Editing an antibody Fv against an Intestinimonas protein

The target is an alpha-isopropylmalate synthase regulatory domain-containing protein from Intestinimonas.

Target sequence (residues written without a prefix): MDLIKKTRDENWEEEDWCKDRWMLQGYVVNSGSHISATANVSLCYNGDGMETVAFGIGPIEAAFHAIENIVQTGAQLVSYSIRSMSRGMDAQGQVEVQLEHDGNTITGVGLSTDIIEASIKAYLDGVNQILAK

Starting Fv (heavy chain H:, light chain L:, each numbered sequentially): VH: EVQLVESGGGVVQPGGSLRLSCVASGFSFNVRPMNWVRQAPGKGLEWVAFVSALDNDKYYAESVRGRFTISRDDSKNTVFLQMDSLRPEDTAIYYCAKNKGWMLTLPGSRNIDHWGQGTLVTVSS VL: QSALTQPASVSGSPGQSITISCTGTSSDVGNLGSVSWYRQHPGEAPKAIIFDTSKRPSGISNRFSGSKFGNTASLTISGLQAEDEADYYCAAFANIDRYLFGGGTKVTVL

Computed backbone of the complex, before any changes:
């Protein structure tokens, strides 16, 4: 039996990958024609898992909506772009977002073979830069 | 300030084609959904087409489905309406219009908040 | 013809209040969605005067107010002035994929 319980009030040393930053644990998106898209997004922050669902016109909007429902930065999305990576990374897409917060523009970048995952990572990269300052 | 400038209107015979353009400025175009709305002479407003930014979803009024195609080029801050198989009832002023918000499921964000001055399309022989 | 119903015309004297109705269904006006109103002077593009049912964009006089009850939205113009003479359109989303306009109301200032 795995009885090792992490308290949410303590820094868990073995979980440095989400220490003082939001990291993606998992997501599910649903979309179709003539119906709202949904995104269920699970994030980690300092060992604490948080998960919610949100609607959007499409799956990327829904995912960003779900992220903001968790992180609540109030940032404004002001740029979104996609590019393919070449050579050894041809299966990967790169997403770049720009977030405006308190008069500053912050650029987040995400990489993945799945453009929705790359988008979520880019948004979170921007969020984490906002919170670090 | 927000500006939307339509072009490409003109006179065309039934069955012909036209491509409308709308160049946008004064807001973050590549995250903002865009619309075409038309107004026939002496008539009311009729929504024609919509394109989202992030997910590139496209929707059309039934009256134009299969004949019109909306698209966008974010590198040029431009939205397009390709109109094929034109009919006399397509005669109208065509307006480019932007939604208020980028997160369209929030209250009020799907409302249109800015309109261009329009470009006239006349379909007659 | 439009999916949202407005009276064809409404008139009033300067200083009076008038109300324009916009009737739809439970899937557009009557749900939690937002209703918007646009004013169009002759020869001009439409201009937003109400969004999210009751909110005014910056620069729009507080003489304009919006509300809804059930499947009917209302635009009220108080203190009617000659410049209010225009066509007025309501709009609402019917589903994720359709934006509906009313047929328009011509306001005449007597």
């Amino acid at each position: 039996m795995d009885l090792i319980k992490k308290t949410r009030d303590e820094n868990w040393e073995e979980e440095d990958w989400c220490k003082d930053r939001w990291m993606l644990q998992g997501y599910v998106v649903n979309s179709g024609s003539h119906i709202s898209a949904t995104a269920n997004v699970s994030l980690c922050y300092n060992g604490d898992g948080m998960e919610t669902v949100a609607f959007g016109i499409g799956p990327i909007e829904a995912a960003f909506h779900a992220i903001e429902n968790i992180v609540q930065t109030g940032a404004q999305l002001v740029s979104y772009s996609i590019r393919s990576m070449s050579r050894g990374m041809d299966a990967q897409g790169q997403v770049e977002v720009q977030l405006e917060h308190d008069g500053n523009t912050i650029t987040g970048v995400g990489l993945s073979t799945d453009i929705i995952e790359a988008s979520i990572k880019a948004y979170l990269d921007g969020v984490n830069q906002i919170l670090a300052k | 300030e927000v500006q939307l400038v339509e072009s490409g209107g003109g006179v065309v015979q039934p069955g012909g084609s036209l491509r409308l353009s709308c160049v946008a400025s004064g807001f973050s175009f590549n995250v903002r959904p865009m619309n075409w709305v038309r107004q026939a002479p002496g008539k009311g407003l009729e929504w024609v087409a919509f394109v989202s930014a992030l997910d590139n979803d496209k929707y059309y009024a039934e009256s134009v489905r299969g004949r019109f195609t909306i698209s966008r080029d974010d590198s040029k801050n431009t939205v397009f309406l390709q109109m094929d198989s034109l009919r006399p009832e397509d005669t109208a002023i065509y307006y480019c219009a932007k939604n208020k918000g980028w997160m369209l499921t929030l209250p009020g964000s799907r409302n249109i908040d800015h309109w261009g001055q329009g470009t006239l399309v006349t379909v007659s022989s | 013809q439009s999916a949202l119903t407005q009276p064809a015309s409404v008139s009033g004297s300067p200083g009076q209040s008038i109300t324009i109705s916009c009737t739809g269904t439970s899937s557009d006006v009557g749900n939690l969605g937002s209703v918007s109103w646009y004013r169009q002077h002759p020869g001009e593009a439409p201009k937003a005067i109400i969004f999210d049912t009751s909110k005014r964009p910056s620069g729009i006089s507080n003489r304009f107010s919006g509300s809804k009850f059930g499947n009917t939205a209302s635009l009220t113009i108080s203190g009617l002035q000659a410049e209010d003479e225009a066509d007025y359109y309501c709009a609402a989303f019917a589903n994720i994929d359709r934006y509906l306009f009313g047929g328009g109301t011509k306001v005449t200032v007597l």

All structures and binding effects here are computed, and only experiments could confirm them.

1. Problem: What do H:Y59F in CDR-H2 and L:D97P in CDR-L3 do to the starting design? Solution: Predicted binding is essentially unchanged. H:Phe59 keeps tyrosine's contact with His34 and adds Ile57, while L:Pro97 trades aspartate's hydrogen bond to His34 for contact with Ile57. New nonpolar contact may offset the lost bond. The starting design remains the current lead.

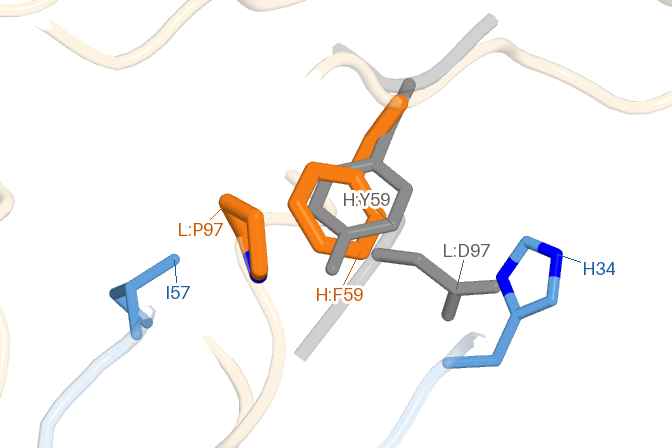
H:Y59F and L:D97P near His34 and Ile57, with old side chains gray, new ones orange and target residues blue. These views use one predicted model apiece and draw its polar contacts as dashes; a bond that most other predictions lack is treated as absent in the text.

2. Problem: How does the lead respond to H:L104Y in CDR-H3 with L:I96Y in CDR-L3? Solution: The modelled interaction gets weaker. H:Tyr104 still meets Ile57 and Glu61, L:Tyr96 still covers His34 to Ser36 and Ile57, and H:Tyr59 shifts from His34 to Ile57. These similar contacts leave the loss unexplained.

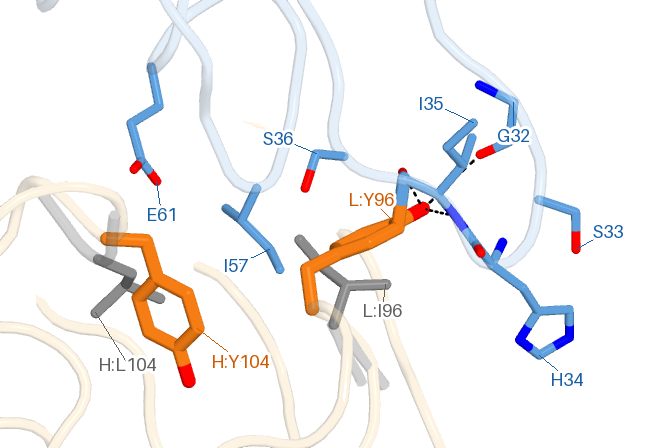
L:I96Y and H:L104Y with His34, Ile35, Ser36, Ile57 and Glu61.

3. Problem: What follows from H:L54F in CDR-H2 with L:I96A? Solution: A large predicted loss, with no reliable bound arrangement. In the lead, H:Leu54 nestles among Ile60, Glu61, Phe64, Leu77 and Tyr80. Phenylalanine may overfill this largely hydrophobic site, or alanine may leave a gap beside Ile35.

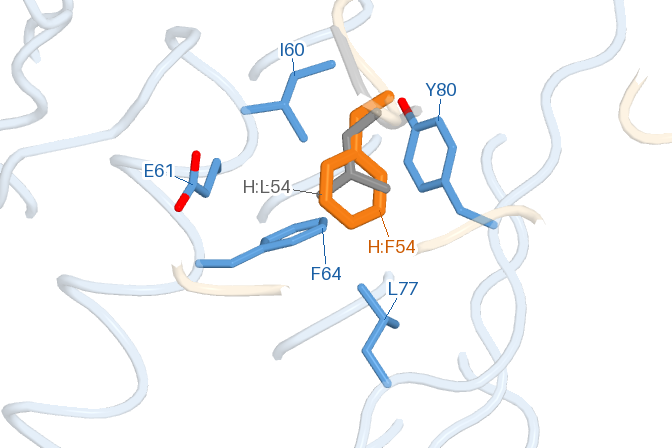
H:L54F with Ile60, Glu61, Phe64, Leu77 and Tyr80.

4. Problem: How do H:D57L in CDR-H2, H:I112F in CDR-H3 and L:A94V in CDR-L3 fare? Solution: This mutant is predicted to bind better and becomes the current lead. H:Asp57 only grazes the target's Ile57 and Gly58, whereas H:Leu57 rests against Ile57, a plausible hydrophobic match. The other edited positions make no lasting target contact, though they could contribute indirectly.

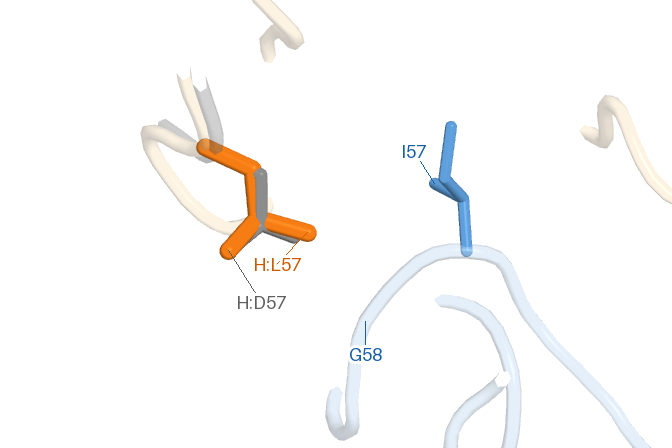
H:D57L beside the target's Ile57 and Gly58.

5. Problem: What about H:Y59G with the CDR-H3 edits H:W102E and H:L106F? Solution: The modelled interaction gets much weaker. Glycine gives up H:Tyr59's contact and backbone hydrogen bond with His34. H:Glu102 merely brushes Gln76, abandoning Phe64 and Leu77, which probably suit tryptophan better than a charge. H:Phe106 exchanges His65 for Ser36 and Phe55, and H:Leu104 and H:Thr105 each lose a hydrogen bond.

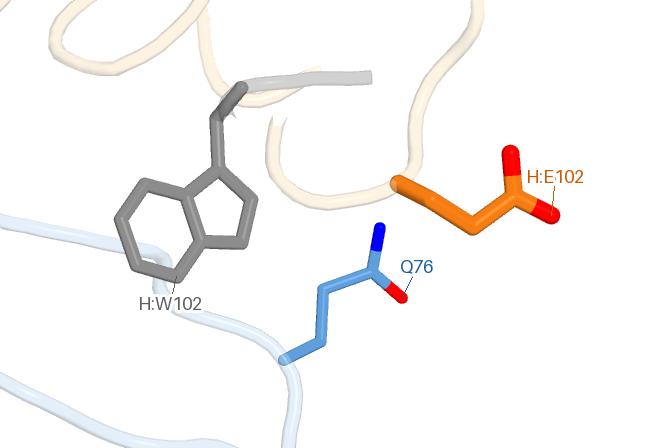
H:W102E near Gln76, with the old binder laid onto the new pose.

6. Problem: What comes of H:R32Y in CDR-H1, H:M103L in CDR-H3 and L:P57Q in CDR-L2? Solution: They are expected to reduce affinity. H:Leu103 keeps methionine's contacts with Glu61 and His65, H:Tyr32 loses arginine's slight touch on Leu77, and L:Gln57 stays off the target. H:Thr105 loses hydrogen bonds to Glu61 and His65, possibly contributing.

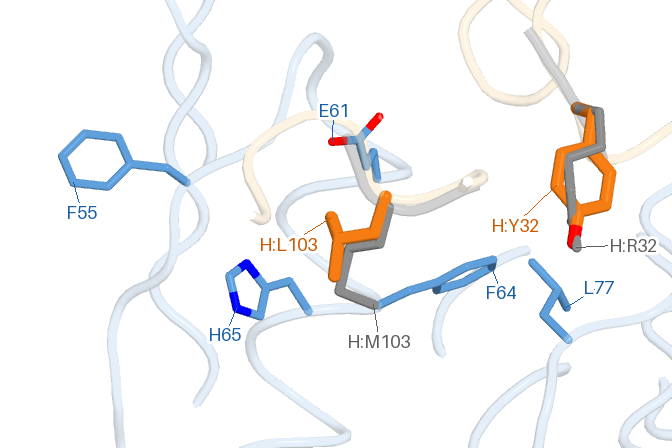
H:M103L and H:R32Y with Glu61, Phe64, His65 and Leu77.

7. Problem: And H:M103L paired with H:P33T in CDR-H1? Solution: A predicted gain makes this the current lead. H:Leu103 again meets Glu61 and His65, while H:Thr33, like proline, makes no lasting contact. H:Trp102 reaches Glu61, but H:Asp55 nears that like charge, and H:Phe50, H:Thr105 and L:Ile96 lose contacts. These changes do not explain the gain; replacing proline may relax the loop.

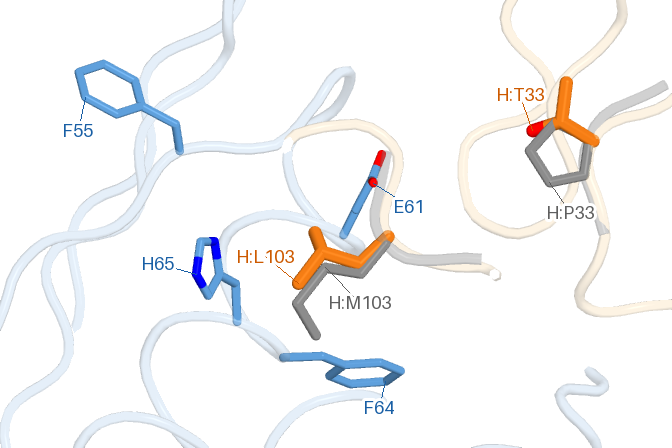
H:M103L and H:P33T with Phe55, Glu61, Phe64 and His65.

8. Problem: How does the lead take H:Y59A, L:I96V and L:D97E? Solution: The mutant is predicted to bind worse. L:Glu97 preserves the hydrogen bond to His34, but H:Ala59 no longer reaches that residue. The shorter L:Val96 keeps Ile35 and gains Ser36 while releasing His34 and Ile57. Thinner coverage of His34 is a likely cost.

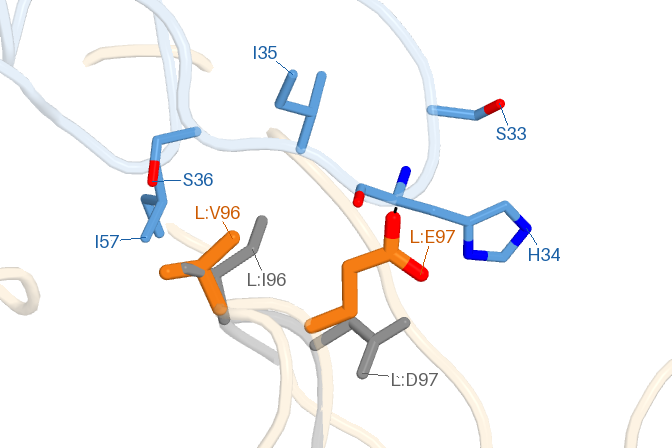
L:I96V and L:D97E with His34, Ile35, Ser36 and Ile57.

9. Problem: What is the effect of H:N30E in CDR-H1 with H:L57F and H:L103V? Solution: The modelled interaction gets weaker. H:Glu30 retains hydrogen bonds to Ser79 and the Tyr80 backbone, H:Phe57 adds Gly58 to Ile57, and H:Val103 keeps Glu61 and His65. H:Val31 loses Tyr80 and H:Trp102 loses Glu61, but no clear cause emerges.

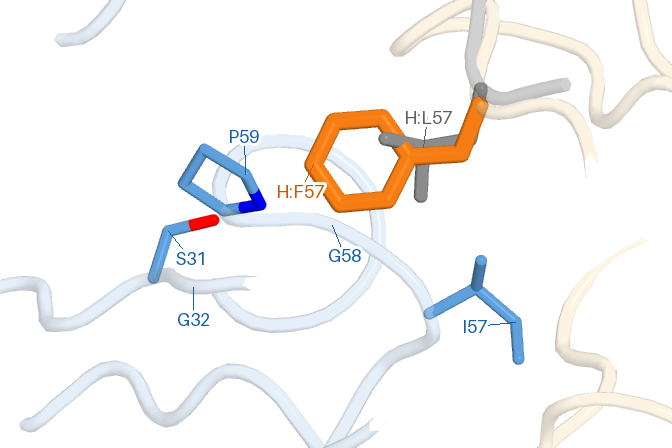
H:L57F with the target's Ile57, Gly58 and Pro59.

10. Problem: What happens with H:D55R in CDR-H2 and H:T105K in CDR-H3? Solution: The predicted loss is large, and the complex cannot be placed with confidence. In the lead, H:Asp55 hydrogen-bonds to the backbone of Ile60 and Glu61 at the start of a helix, where a short acidic side chain fits well. Arginine probably cannot do this, and lysine may fit poorly against Phe55 and Gly56.

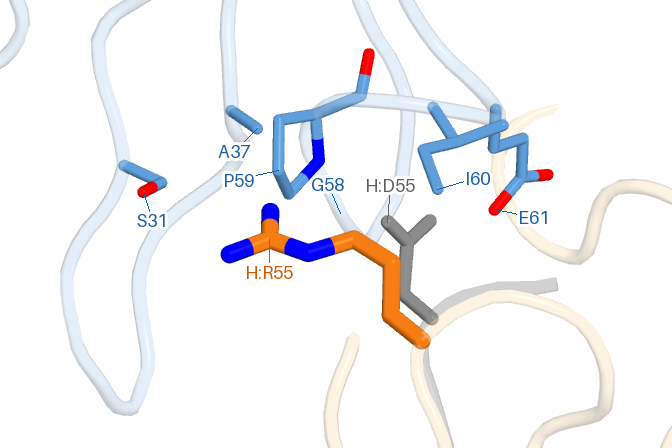
H:D55R with Gly58, Pro59, Ile60 and Glu61, the mutant laid onto the earlier design's pose.

11. Problem: How do the CDR-H3 edits H:K100D and H:T105I fare? Solution: They are expected to enhance affinity, and the mutant becomes the current lead. H:Ile105 gives up threonine's hydrogen bond to the Phe55 backbone, stays against Phe55 and Gly56, and bonds to Glu61 through its own backbone. Its nonpolar side chain may suit that surface, and H:Asp55's close approach to Glu61 also disappears. Neither H:Lys100 nor H:Asp100 steadily contacts the target, but an indirect contribution is possible.

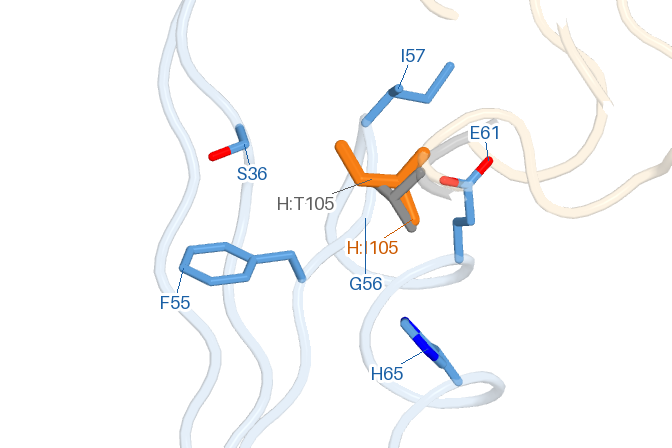
H:T105I with Phe55, Gly56, Glu61 and His65.

12. Problem: Where do H:N30M and the CDR-L3 edit L:F93V take the design? Solution: It is predicted to bind much worse. H:Met30 touches Ser79 but lacks asparagine's hydrogen bonds to Ser79 and Tyr80, a probable cost at this strand. L:Val93 drops phenylalanine's faint contact with Ile57. New contacts appear elsewhere, but H:Leu103 and H:Leu104 both release Glu61.

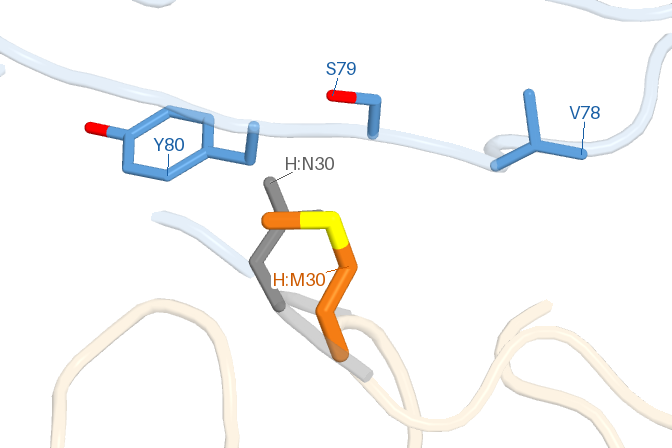
H:N30M beside Val78, Ser79 and Tyr80.

13. Problem: What results from H:L104V with L:D97L? Solution: The modelled interaction gets far weaker. H:Val104 loses leucine's Ile57 contact and backbone hydrogen bond to Glu61, perhaps through shorter reach. L:Leu97 lies along His34 to Ser36 without aspartate's hydrogen bond, and L:Ile96 leaves His34. That bond is also absent in mutant 1, so it may not be the main cost.

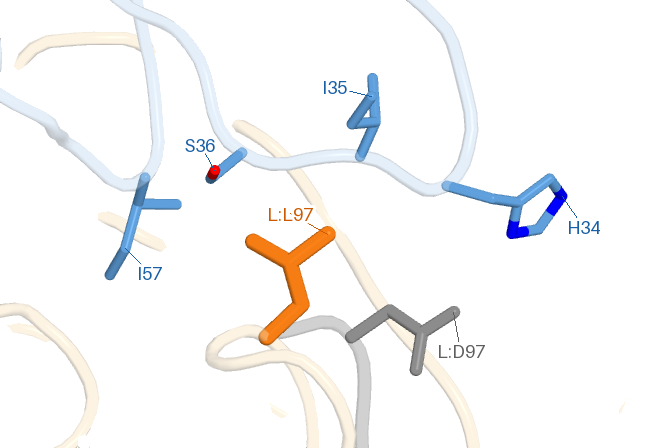
L:D97L with His34, Ile35, Ser36 and Ile57.

14. Problem: How does H:Y59L with L:I96M compare? Solution: It brings a predicted loss. H:Leu59 makes none of tyrosine's contacts with His34, and L:Met96 trades His34 for Ile57 while keeping Ile35 and Ser36. As in mutant 8, uncovering His34 plausibly matters.

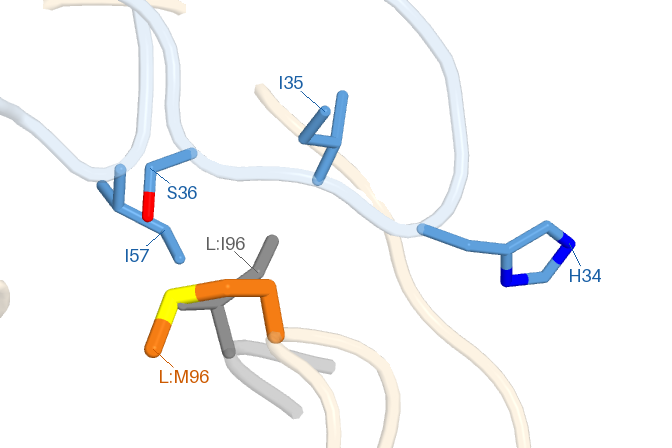
L:I96M with His34, Ile35, Ser36 and Ile57.

15. Problem: What do H:S28H in CDR-H1 and H:L104R do? Solution: They are expected to reduce affinity sharply. H:His28 keeps serine's interactions with Val78, but H:Arg104 leaves Ile57 and its backbone bonds to His65 instead of Glu61. H:Trp102 loses Phe64 and Leu77, and H:Asn30 loses its bond to Ser79, suggesting a shifted fit that new contacts elsewhere cannot offset.

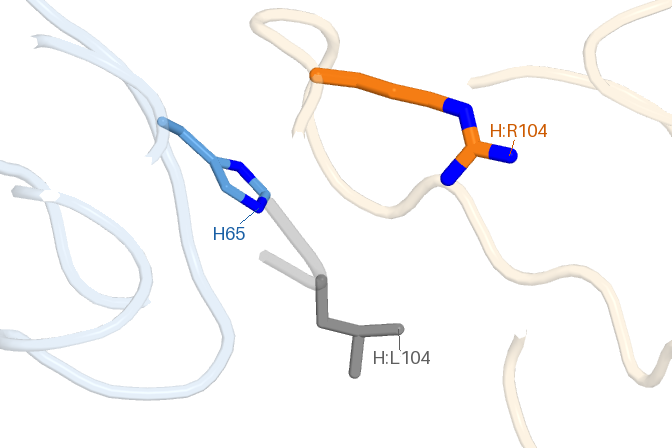
H:L104R near His65, with the old binder laid onto the new pose.

16. Problem: What about H:L103F together with H:I105T? Solution: This mutant is predicted to bind far worse. H:Phe103 still meets Glu61 and His65, while H:Thr105 slides from Phe55 toward Ile57 and loses the backbone bond to Glu61. Earlier leads tolerate threonine here, so phenylalanine's bulk may share the blame.

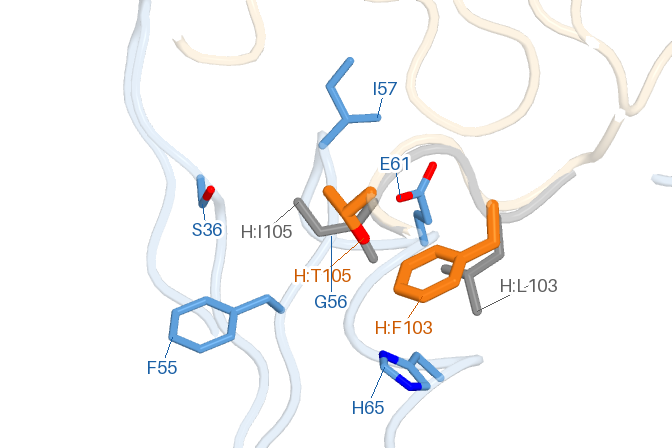
H:I105T and H:L103F with Phe55, Gly56, Ile57, Glu61 and His65.

17. Problem: How does the lead respond to H:Y59H, H:L103H and L:I96F? Solution: There is a large predicted loss. H:His59 and L:Phe96 both let go of His34, and H:His103 leaves Glu61 and His65, only skimming Ala75 and Gln76. H:Leu104 loses Ile57 and Glu61, and H:Ile105 loses Phe55. A new salt bridge from H:Arg110 to Glu61 apparently cannot compensate.

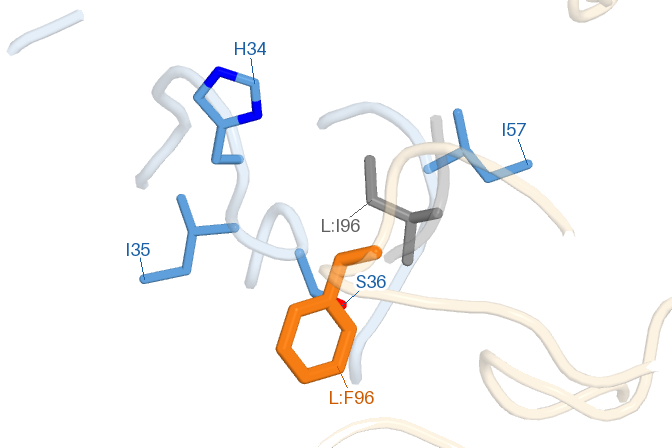
L:I96F with His34, Ile35, Ser36 and Ile57.

Mutant 11 is the best design overall, with a confidently modelled interface and far stronger predicted binding than the start. It carries H:P33T, H:D57L, H:K100D, H:M103L, H:T105I, H:I112F and L:A94V.

Final sequence: VH: EVQLVESGGGVVQPGGSLRLSCVASGFSFNVRTMNWVRQAPGKGLEWVAFVSALDNLKYYAESVRGRFTISRDDSKNTVFLQMDSLRPEDTAIYYCAKNDGWLLILPGSRNFDHWGQGTLVTVSS VL: QSALTQPASVSGSPGQSITISCTGTSSDVGNLGSVSWYRQHPGEAPKAIIFDTSKRPSGISNRFSGSKFGNTASLTISGLQAEDEADYYCAAFVNIDRYLFGGGTKVTVL

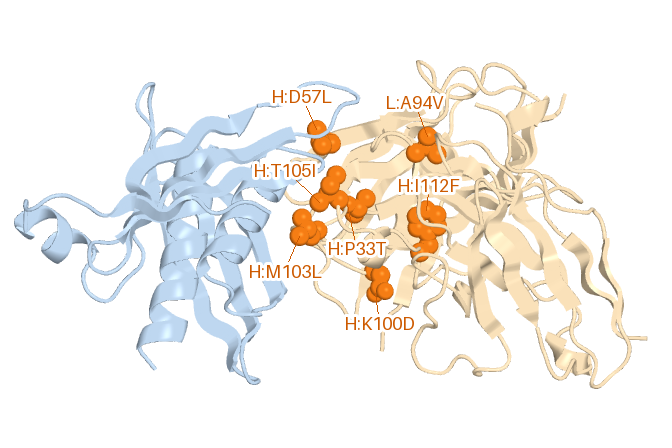
The final complex, with the target pale blue, the binder pale orange and side chains that differ from the start as orange spheres.

What does this target want? Because edits come in groups, each preference is an inference. The predictions favor H:Leu54 and H:Trp102 against the hydrophobic patch around Phe64 and Leu77, and H:Ser28, H:Asn30 and H:Val31 along the strand from Leu77 to Tyr80, with asparagine supplying hydrogen bonds. They favor a short acid, H:Asp55, at the backbone of Ile60 and Glu61.

Medium aliphatic side chains appear to suit the middle of the site: H:Leu57 and H:Leu104 at Ile57, H:Leu103 at Glu61 and His65, and H:Ile105 at Phe55 and Gly56. His34 is best covered by H:Tyr59, L:Ile96 and L:Asp97, although H:Phe59 with L:Pro97 is tolerated in the starting design.

The predictions disfavor uncovering His34, placing rings at H:54, H:103, H:104 or L:96, and introducing charge at H:102, H:104 or H:105 or reversing it at H:55.